# Reading an antibody interface with a WapI family immunity protein

The target is a WapI family immunity protein from Bacillota, or possibly one domain of it. The site is a mostly helical surface, with a little loop, where charged side chains mix with hydrophobic ones.

Target sequence: MNETIILDTEDKKLSIEYLYNEEEYHTMTFKVESKGFKGKSNFCISKDDLLEILEKIESIITELRGSIEIRDRDSDANICVTLGSLGQLVVHGQIGGSYEDHFLKFKFDSDQTILNKFRDFFKRELF

Starting antibody Fv: VH: QVQLQESGPGLVKPSETLSLTCTVSGFSLRSWYIHWVRQAPGKGLEWLGVIDEDGNTEYNTPFTSRLTISVDTSKNQFSLKLSSVTAADTAVYYCARGMIYYALHWGQGTLVTVSS VL: EIVLTQSPDFQSVTPKEKVTITCRASQSIKTYLHWYQQKPDQSPKLLIKHANFLMSGIPSRFSGSGSGTDFTLTINSLEAEDAATYYCQQSKELPPTFGQGTKLEIK

In silico complex, binder last:
Amino acid sequence: MNETIILDTEDKKLSIEYLYNEEEYHTMTFKVESKGFKGKSNFCISKDDLLEILEKIESIITELRGSIEIRDRDSDANICVTLGSLGQLVVHGQIGGSYEDHFLKFKFDSDQTILNKFRDFFKRELF
Amino acid sequence: QVQLQESGPGLVKPSETLSLTCTVSGFSLRSWYIHWVRQAPGKGLEWLGVIDEDGNTEYNTPFTSRLTISVDTSKNQFSLKLSSVTAADTAVYYCARGMIYYALHWGQGTLVTVSS
Amino acid sequence: EIVLTQSPDFQSVTPKEKVTITCRASQSIKTYLHWYQQKPDQSPKLLIKHANFLMSGIPSRFSGSGSGTDFTLTINSLEAEDAATYYCQQSKELPPTFGQGTKLEIK
């Protein structure tokens, strides 16, 4: 099981399950739970985009502010993480493509500690 | 204040192993990468490899059989070993702190000459 | 691997003039291009990251532009301390590679 728990609280959950790498395209499942709504969908992300995501995460950790977007190659599904100058962290996005019959838009607050979990997940898949 | 300092012997005999140390201070190793780059006299820059705080490495392809980069986090030290050296390995060797594939803060460099 | 070709290799320049250095990549590197300055007997210094982001402490006379395969470093009023060798470097893919360098001298 290659699942990484990014956030798991009473009313908010975010996890990533790595599935496979095929010709430098990585497929993973994002699972989100927010305020009783749950969704999961596969994200296909190129190696180049993973490297960009990792660099942006690490820059946010060292500069203590910034934003990243994790985008599925095959749909408009995405997860955006923003760390503000006062240390507030907002996660929002969409699980599943908007052209599908069902998809989940979500937004919740968290704190900067989840950035380390994102970093460790993406770094592991690139080394 | 961020500091990186390379150290090691200035002279190495052909066929032996070049061994260098990079001692760092003024920052937490987490979320930073240490690069090794060299520059032959009068020539350009050549990337050798990169290492993170957990010891994960990536090496430039021509060096994969001869190069070892390692870390001792308890000493804030990174090490480079290059085996079976020749005159072509004569260069100034730099360590640098940066992101995964580009450097931001460079040490002063140390000249290593490979000669009988 | 991605080859970066700089132009010119060498340029002798009068102070206060505008200087343009180009870097061409053998394939698209988007904006993953960085510029370094290396003064004689010194280590390289990062001037610009990601094609056009000027690093803190670098004079505003330096600027960068470009994306894809063609990139430019501009010095808008050359000063004597800008005499150095300039390198571009890509971070799009392994291995990171450098251009061959452009040496600037003051007339």

Nothing here is measured: the structures are computed, and every binding outcome is inferred from them. HC and LC mark the antibody's heavy and light chains, each numbered sequentially. Every design is built on, and compared with, the best one so far, called the working design.

## The light chain against a helix

What does LC Y32F do? Predicted affinity rises sharply. The tyrosine hydrogen-bonds to target E52 and rests against it, whereas phenylalanine gives up the bond and lies across target D48, L51 and E52. HC V50 also reaches target F127, and HC I100 reaches target L54 and L126. Losing the hydroxyl probably lets the interface settle into better hydrophobic contact. This becomes the working design.

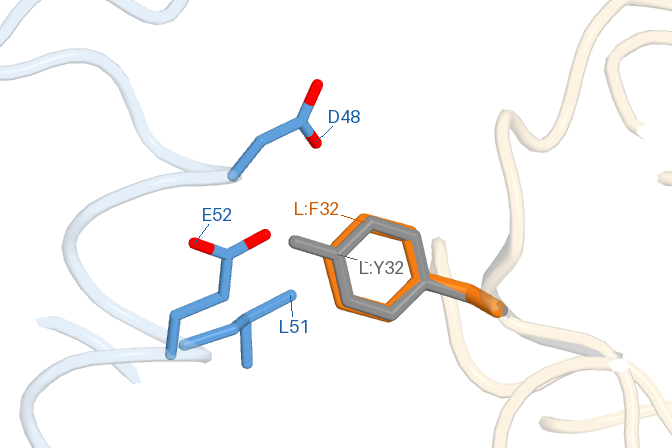
LC Y32F near target D48, L51 and E52, with the old binder laid onto the new pose, the old side chain gray, the new one orange and target residues blue. Dashes in these pictures mark polar contacts in a single prediction; the text goes by what most predictions agree on, which may be fewer bonds.

## The heavy chain around the target's C-terminus

How does HC Y33H + HC Y102K fare? It is predicted to be very harmful. In the working design, HC Y33 hydrogen-bonds to target E58 and touches target K123 and F127, while HC Y102 hydrogen-bonds to target E55. The variant has no reliably modelled placement, so its contacts are unknown, and neither replacement can be blamed alone.

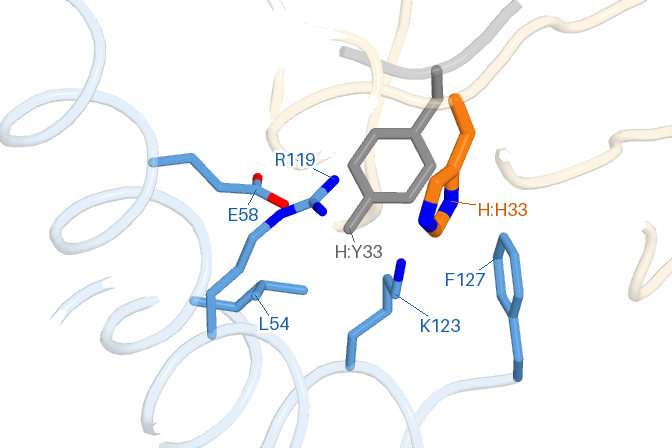
HC Y33H, laid onto the earlier pose, with target L54, E58, R119, K123 and F127.

What about adding one carbon at each of two positions, with HC V50I + HC N56Q? Predicted affinity falls. Both positions touch target F127 before and after, but HC I100 loses target L126, and HC R30 no longer packs against target N116. The extra bulk may nudge neighbouring loops out of place.

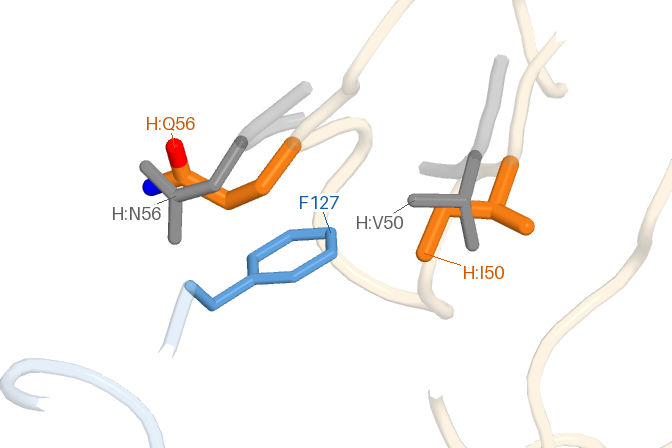
HC V50I + HC N56Q beside target F127.

Where does HC Y33N + HC V50L lead? It is expected to be a much weaker binder. Both original residues touch target F127, and without them no dependable complex emerges. Asparagine cannot match tyrosine's reach or flat surface, which is a plausible cause, though the leucine may contribute.

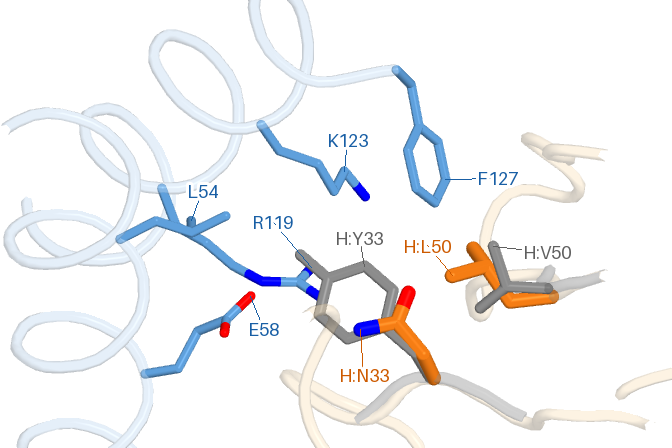
HC Y33N + HC V50L, laid onto the earlier pose, with target L54, E58, R119, K123 and F127.

What follows from HC Y101R? It is predicted to be harmless, with no real gain. Arginine keeps the tyrosine's contact with target L51, perhaps through its hydrocarbon stem, but drops the hydrogen bond to the backbone of target L126. HC Y102 also loses target E55. The contacts do not explain why these losses cost so little. The tyrosine stays.

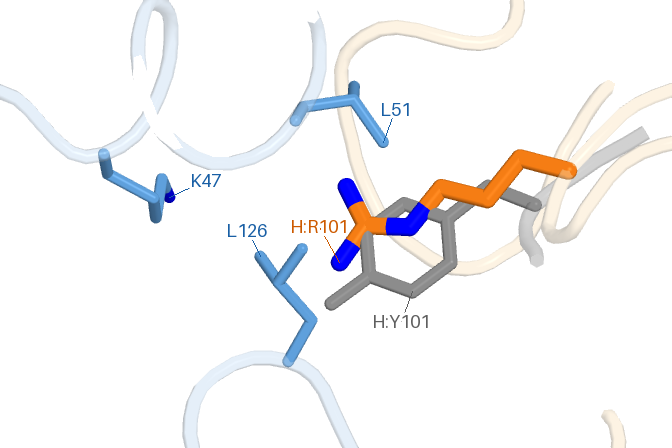
HC Y101R with target K47, L51 and L126.

## The light chain's first and second loops

What would you expect of LC K30S + LC F53Q? The pair is predicted to be helpful. A salt bridge from LC K30 to target D48 becomes a serine hydrogen bond, while LC position 53 has no consistent target contact in either form. Elsewhere, HC E58 and HC Y101 gain target F127 and HC S31 bonds to target R119, although HC D54 loses its salt bridge to target K123. The benefit may come from this wider adjustment and cannot be assigned to either replacement. Both enter the working design.

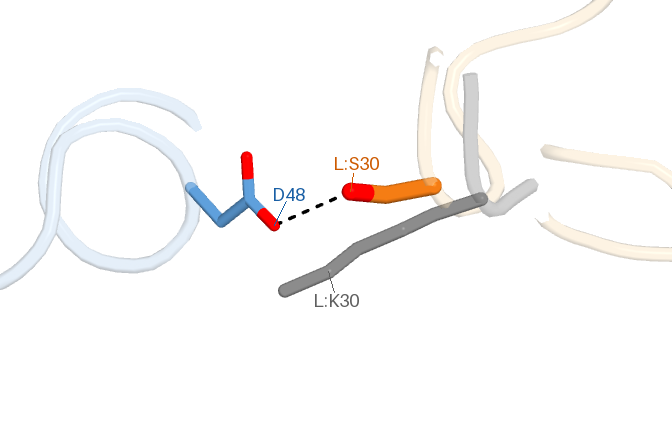
LC K30S beside target D48.

## The heavy chain's second and third loops

Does HC N56I change anything? Predicted affinity holds about level. Isoleucine meets target F127 as asparagine does, suggesting that this contact does not depend on the amide. The working design keeps asparagine.

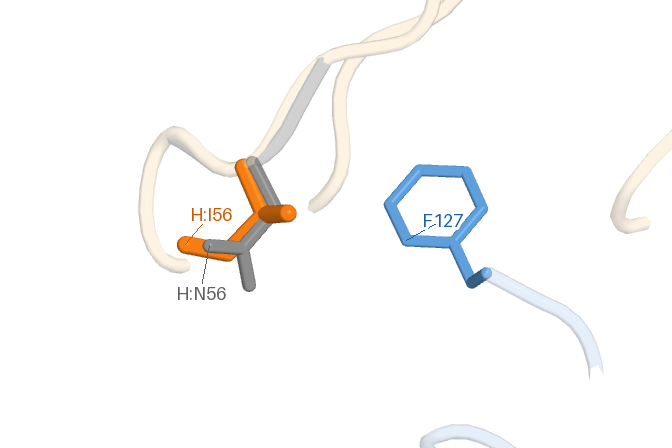
HC N56I beside target F127.

What happens with HC M99H? Predicted affinity falls steeply. Methionine lies against target E55, but the antibody now shifts, and histidine touches target D74 and bonds to the backbone of target R73. HC S31 and LC S30 lose their hydrogen bonds, and HC Y101 leaves target F127. In this setting, the new contacts apparently fail to repay those losses.

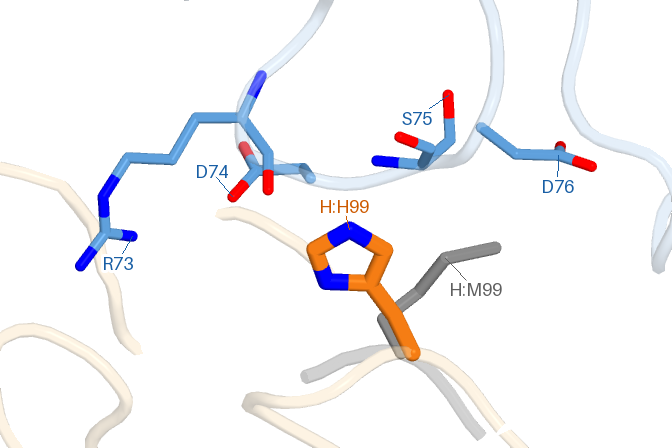
HC M99H with target R73, D74, S75 and D76, the old binder laid onto the new pose.

And HC E58K + HC M99H? This combination is expected to help. Histidine now sits against target E55, as methionine does. Lysine keeps the glutamate's contact with target F127 and adds a hydrogen bond to its backbone, while HC S31 loses its bond to target R119.

Because F127 ends the target sequence, a positive side chain may suit its terminal carboxylate. Lysine is the only difference from the previous design, so it helps when histidine is present, perhaps by holding the pose, but it is never tested alone. Both replacements join the working design.

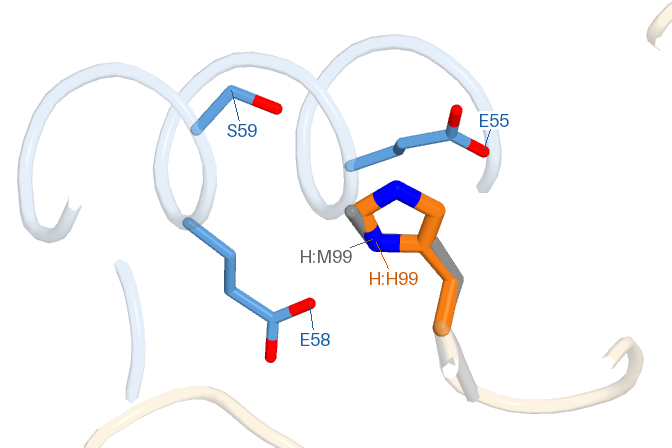
HC M99H with target E55, E58 and S59.

## The heavy chain's first loop and the wider interface

How does HC S31H + HC I100Y compare? It is expected to hurt badly. HC position 31 trades target E58 for target I61 and T62, and HC position 100 keeps target F127 but loses target L126. HC V50 and HC D52 also leave target F127, and HC Y101 loses its backbone bond to target L126. The larger rings may together disturb the fit around the target's terminus.

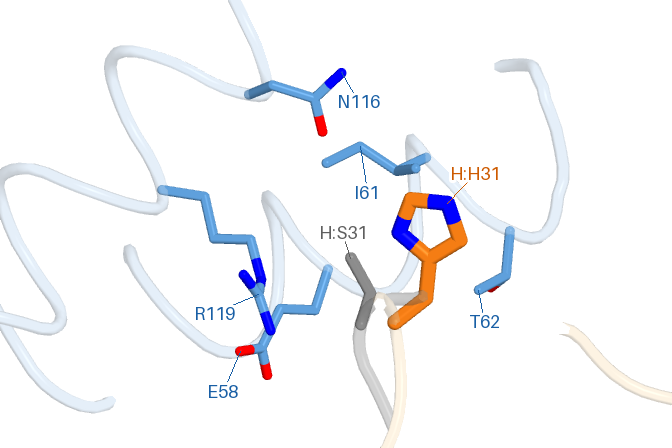
HC S31H with target E58, I61, T62, N116 and R119.

What comes of HC S31N + HC W32A? Predicted affinity falls a long way. Asparagine meets target R119 in place of serine's partner, target E58. Alanine gives up tryptophan's contact with target T62 and only grazes target R119. The loop seems to lose its seat on that helix, through either change or both.

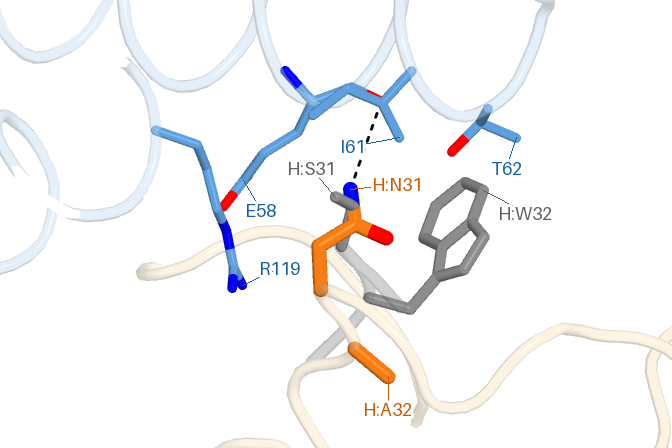
HC S31N + HC W32A with target E58, I61, T62 and R119.

What if both chains change, with HC S31V + LC K92G? This is predicted to be strongly harmful. In the working design, HC S31 touches target E58, and LC K92 forms a salt bridge to target D48 while its backbone bonds to target K47. The variant cannot be placed with confidence. Crowding by valine, lost charge and glycine's flexibility are all possible causes.

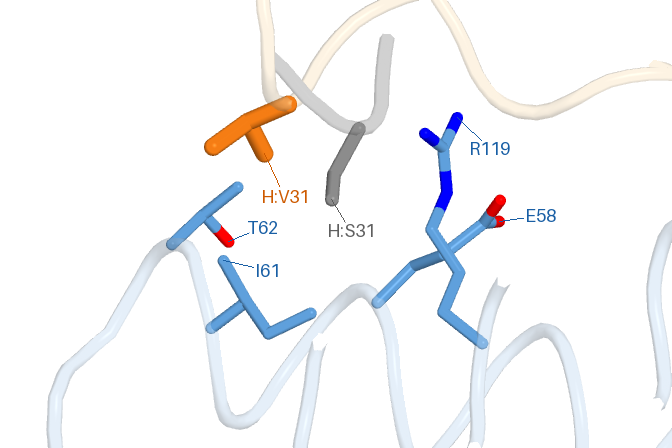
HC S31V, laid onto the earlier pose, with target E58, I61, T62 and R119.

How would you judge HC E53W + HC Y102N? It is expected to be a far weaker binder. HC E53 forms salt bridges with target R119 and K123, which tryptophan cannot make, and asparagine is much shorter than the tyrosine that bonds to target E55. Either loss could matter, but the modelled complex is too uncertain to show new contacts.

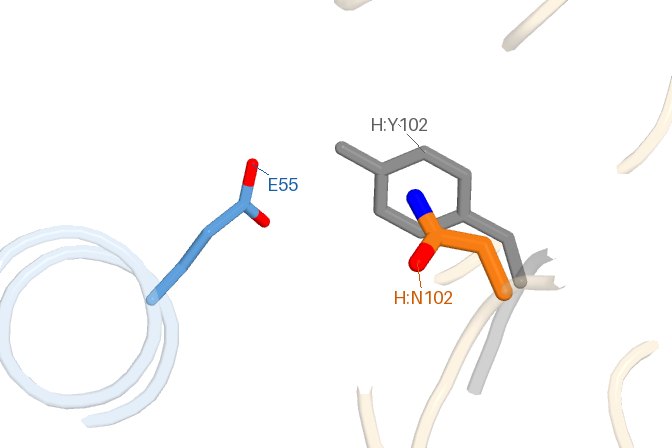
HC Y102N, laid onto the earlier pose, with target E55.

What does reversing a charge with LC E93R do? Predicted affinity is essentially unchanged. Glutamate pairs with target K47 while sitting near the negative target E24. Arginine pairs with target E24 while sitting near the positive target K47. Each has one attraction and one repulsion, which probably explains the tie. Glutamate is retained.

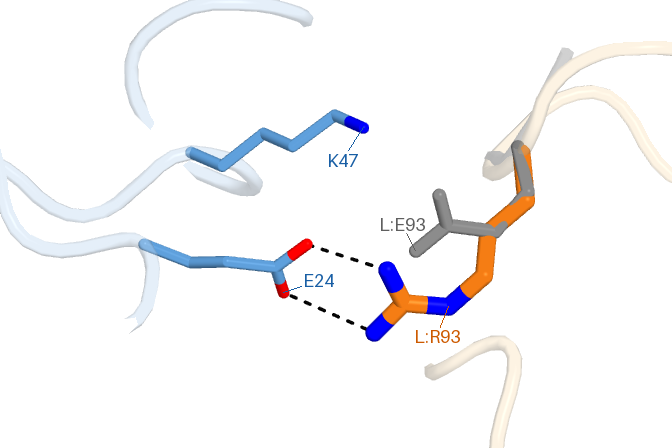
LC E93R with target E24 and K47.

What is the effect of HC S31D + HC N56W? It is expected to hurt considerably. HC position 31 leaves target E58 for target I61, possibly because the two acids repel. Tryptophan keeps asparagine's contact with target F127 and adds target K123, but HC Y33 no longer lies against target E58 or F127. New contacts from HC R30 and HC H99 apparently do not compensate.

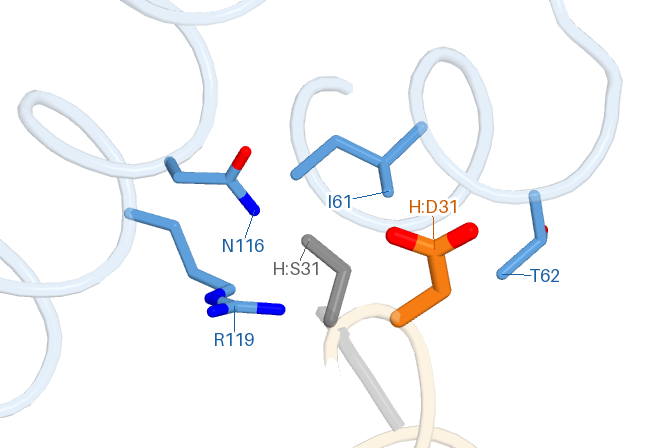
HC S31D with target I61, T62, N116 and R119, the old binder laid onto the new pose.

## The whole interface

The best design of the series carries HC E58K + HC M99H + LC K30S + LC Y32F + LC F53Q. Its interface is confidently modelled, and it is expected to be a much stronger binder than the start.

Final sequence: VH: QVQLQESGPGLVKPSETLSLTCTVSGFSLRSWYIHWVRQAPGKGLEWLGVIDEDGNTKYNTPFTSRLTISVDTSKNQFSLKLSSVTAADTAVYYCARGHIYYALHWGQGTLVTVSS VL: EIVLTQSPDFQSVTPKEKVTITCRASQSISTFLHWYQQKPDQSPKLLIKHANQLMSGIPSRFSGSGSGTDFTLTINSLEAEDAATYYCQQSKELPPTFGQGTKLEIK

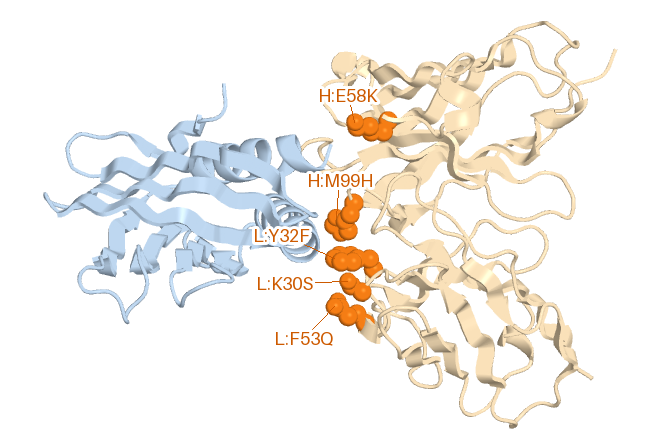
The final complex, with the target pale blue, the binder pale orange and side chains that differ from the start as orange spheres.

The predictions favor a close fit around target L126 and F127, supplied by aromatic HC Y33 and aliphatic HC V50 and HC I100. They favor lysine at HC 58 reaching the terminal backbone, and accept histidine at HC 99 only alongside it. Nearby, acidic HC D52 and HC E53 complement the basic patch of target R119 and K123.

Along the acidic helix, the favored design has HC Y33 and HC Y102 hydrogen-bonding to target E58 and E55, with small HC S31 beside broad HC W32. Phenylalanine at LC 32 covers target L51, while LC S30 and LC K92 engage target D48.

There is some latitude for isoleucine at HC 56 and for arginine at HC 101 or LC 93. The predictions discourage enlarging HC S31, adding bulk around target F127, or removing HC W32, HC Y33, HC Y102 or the salt bridges of HC E53 and LC K92, although each of these cautions rests on paired replacements.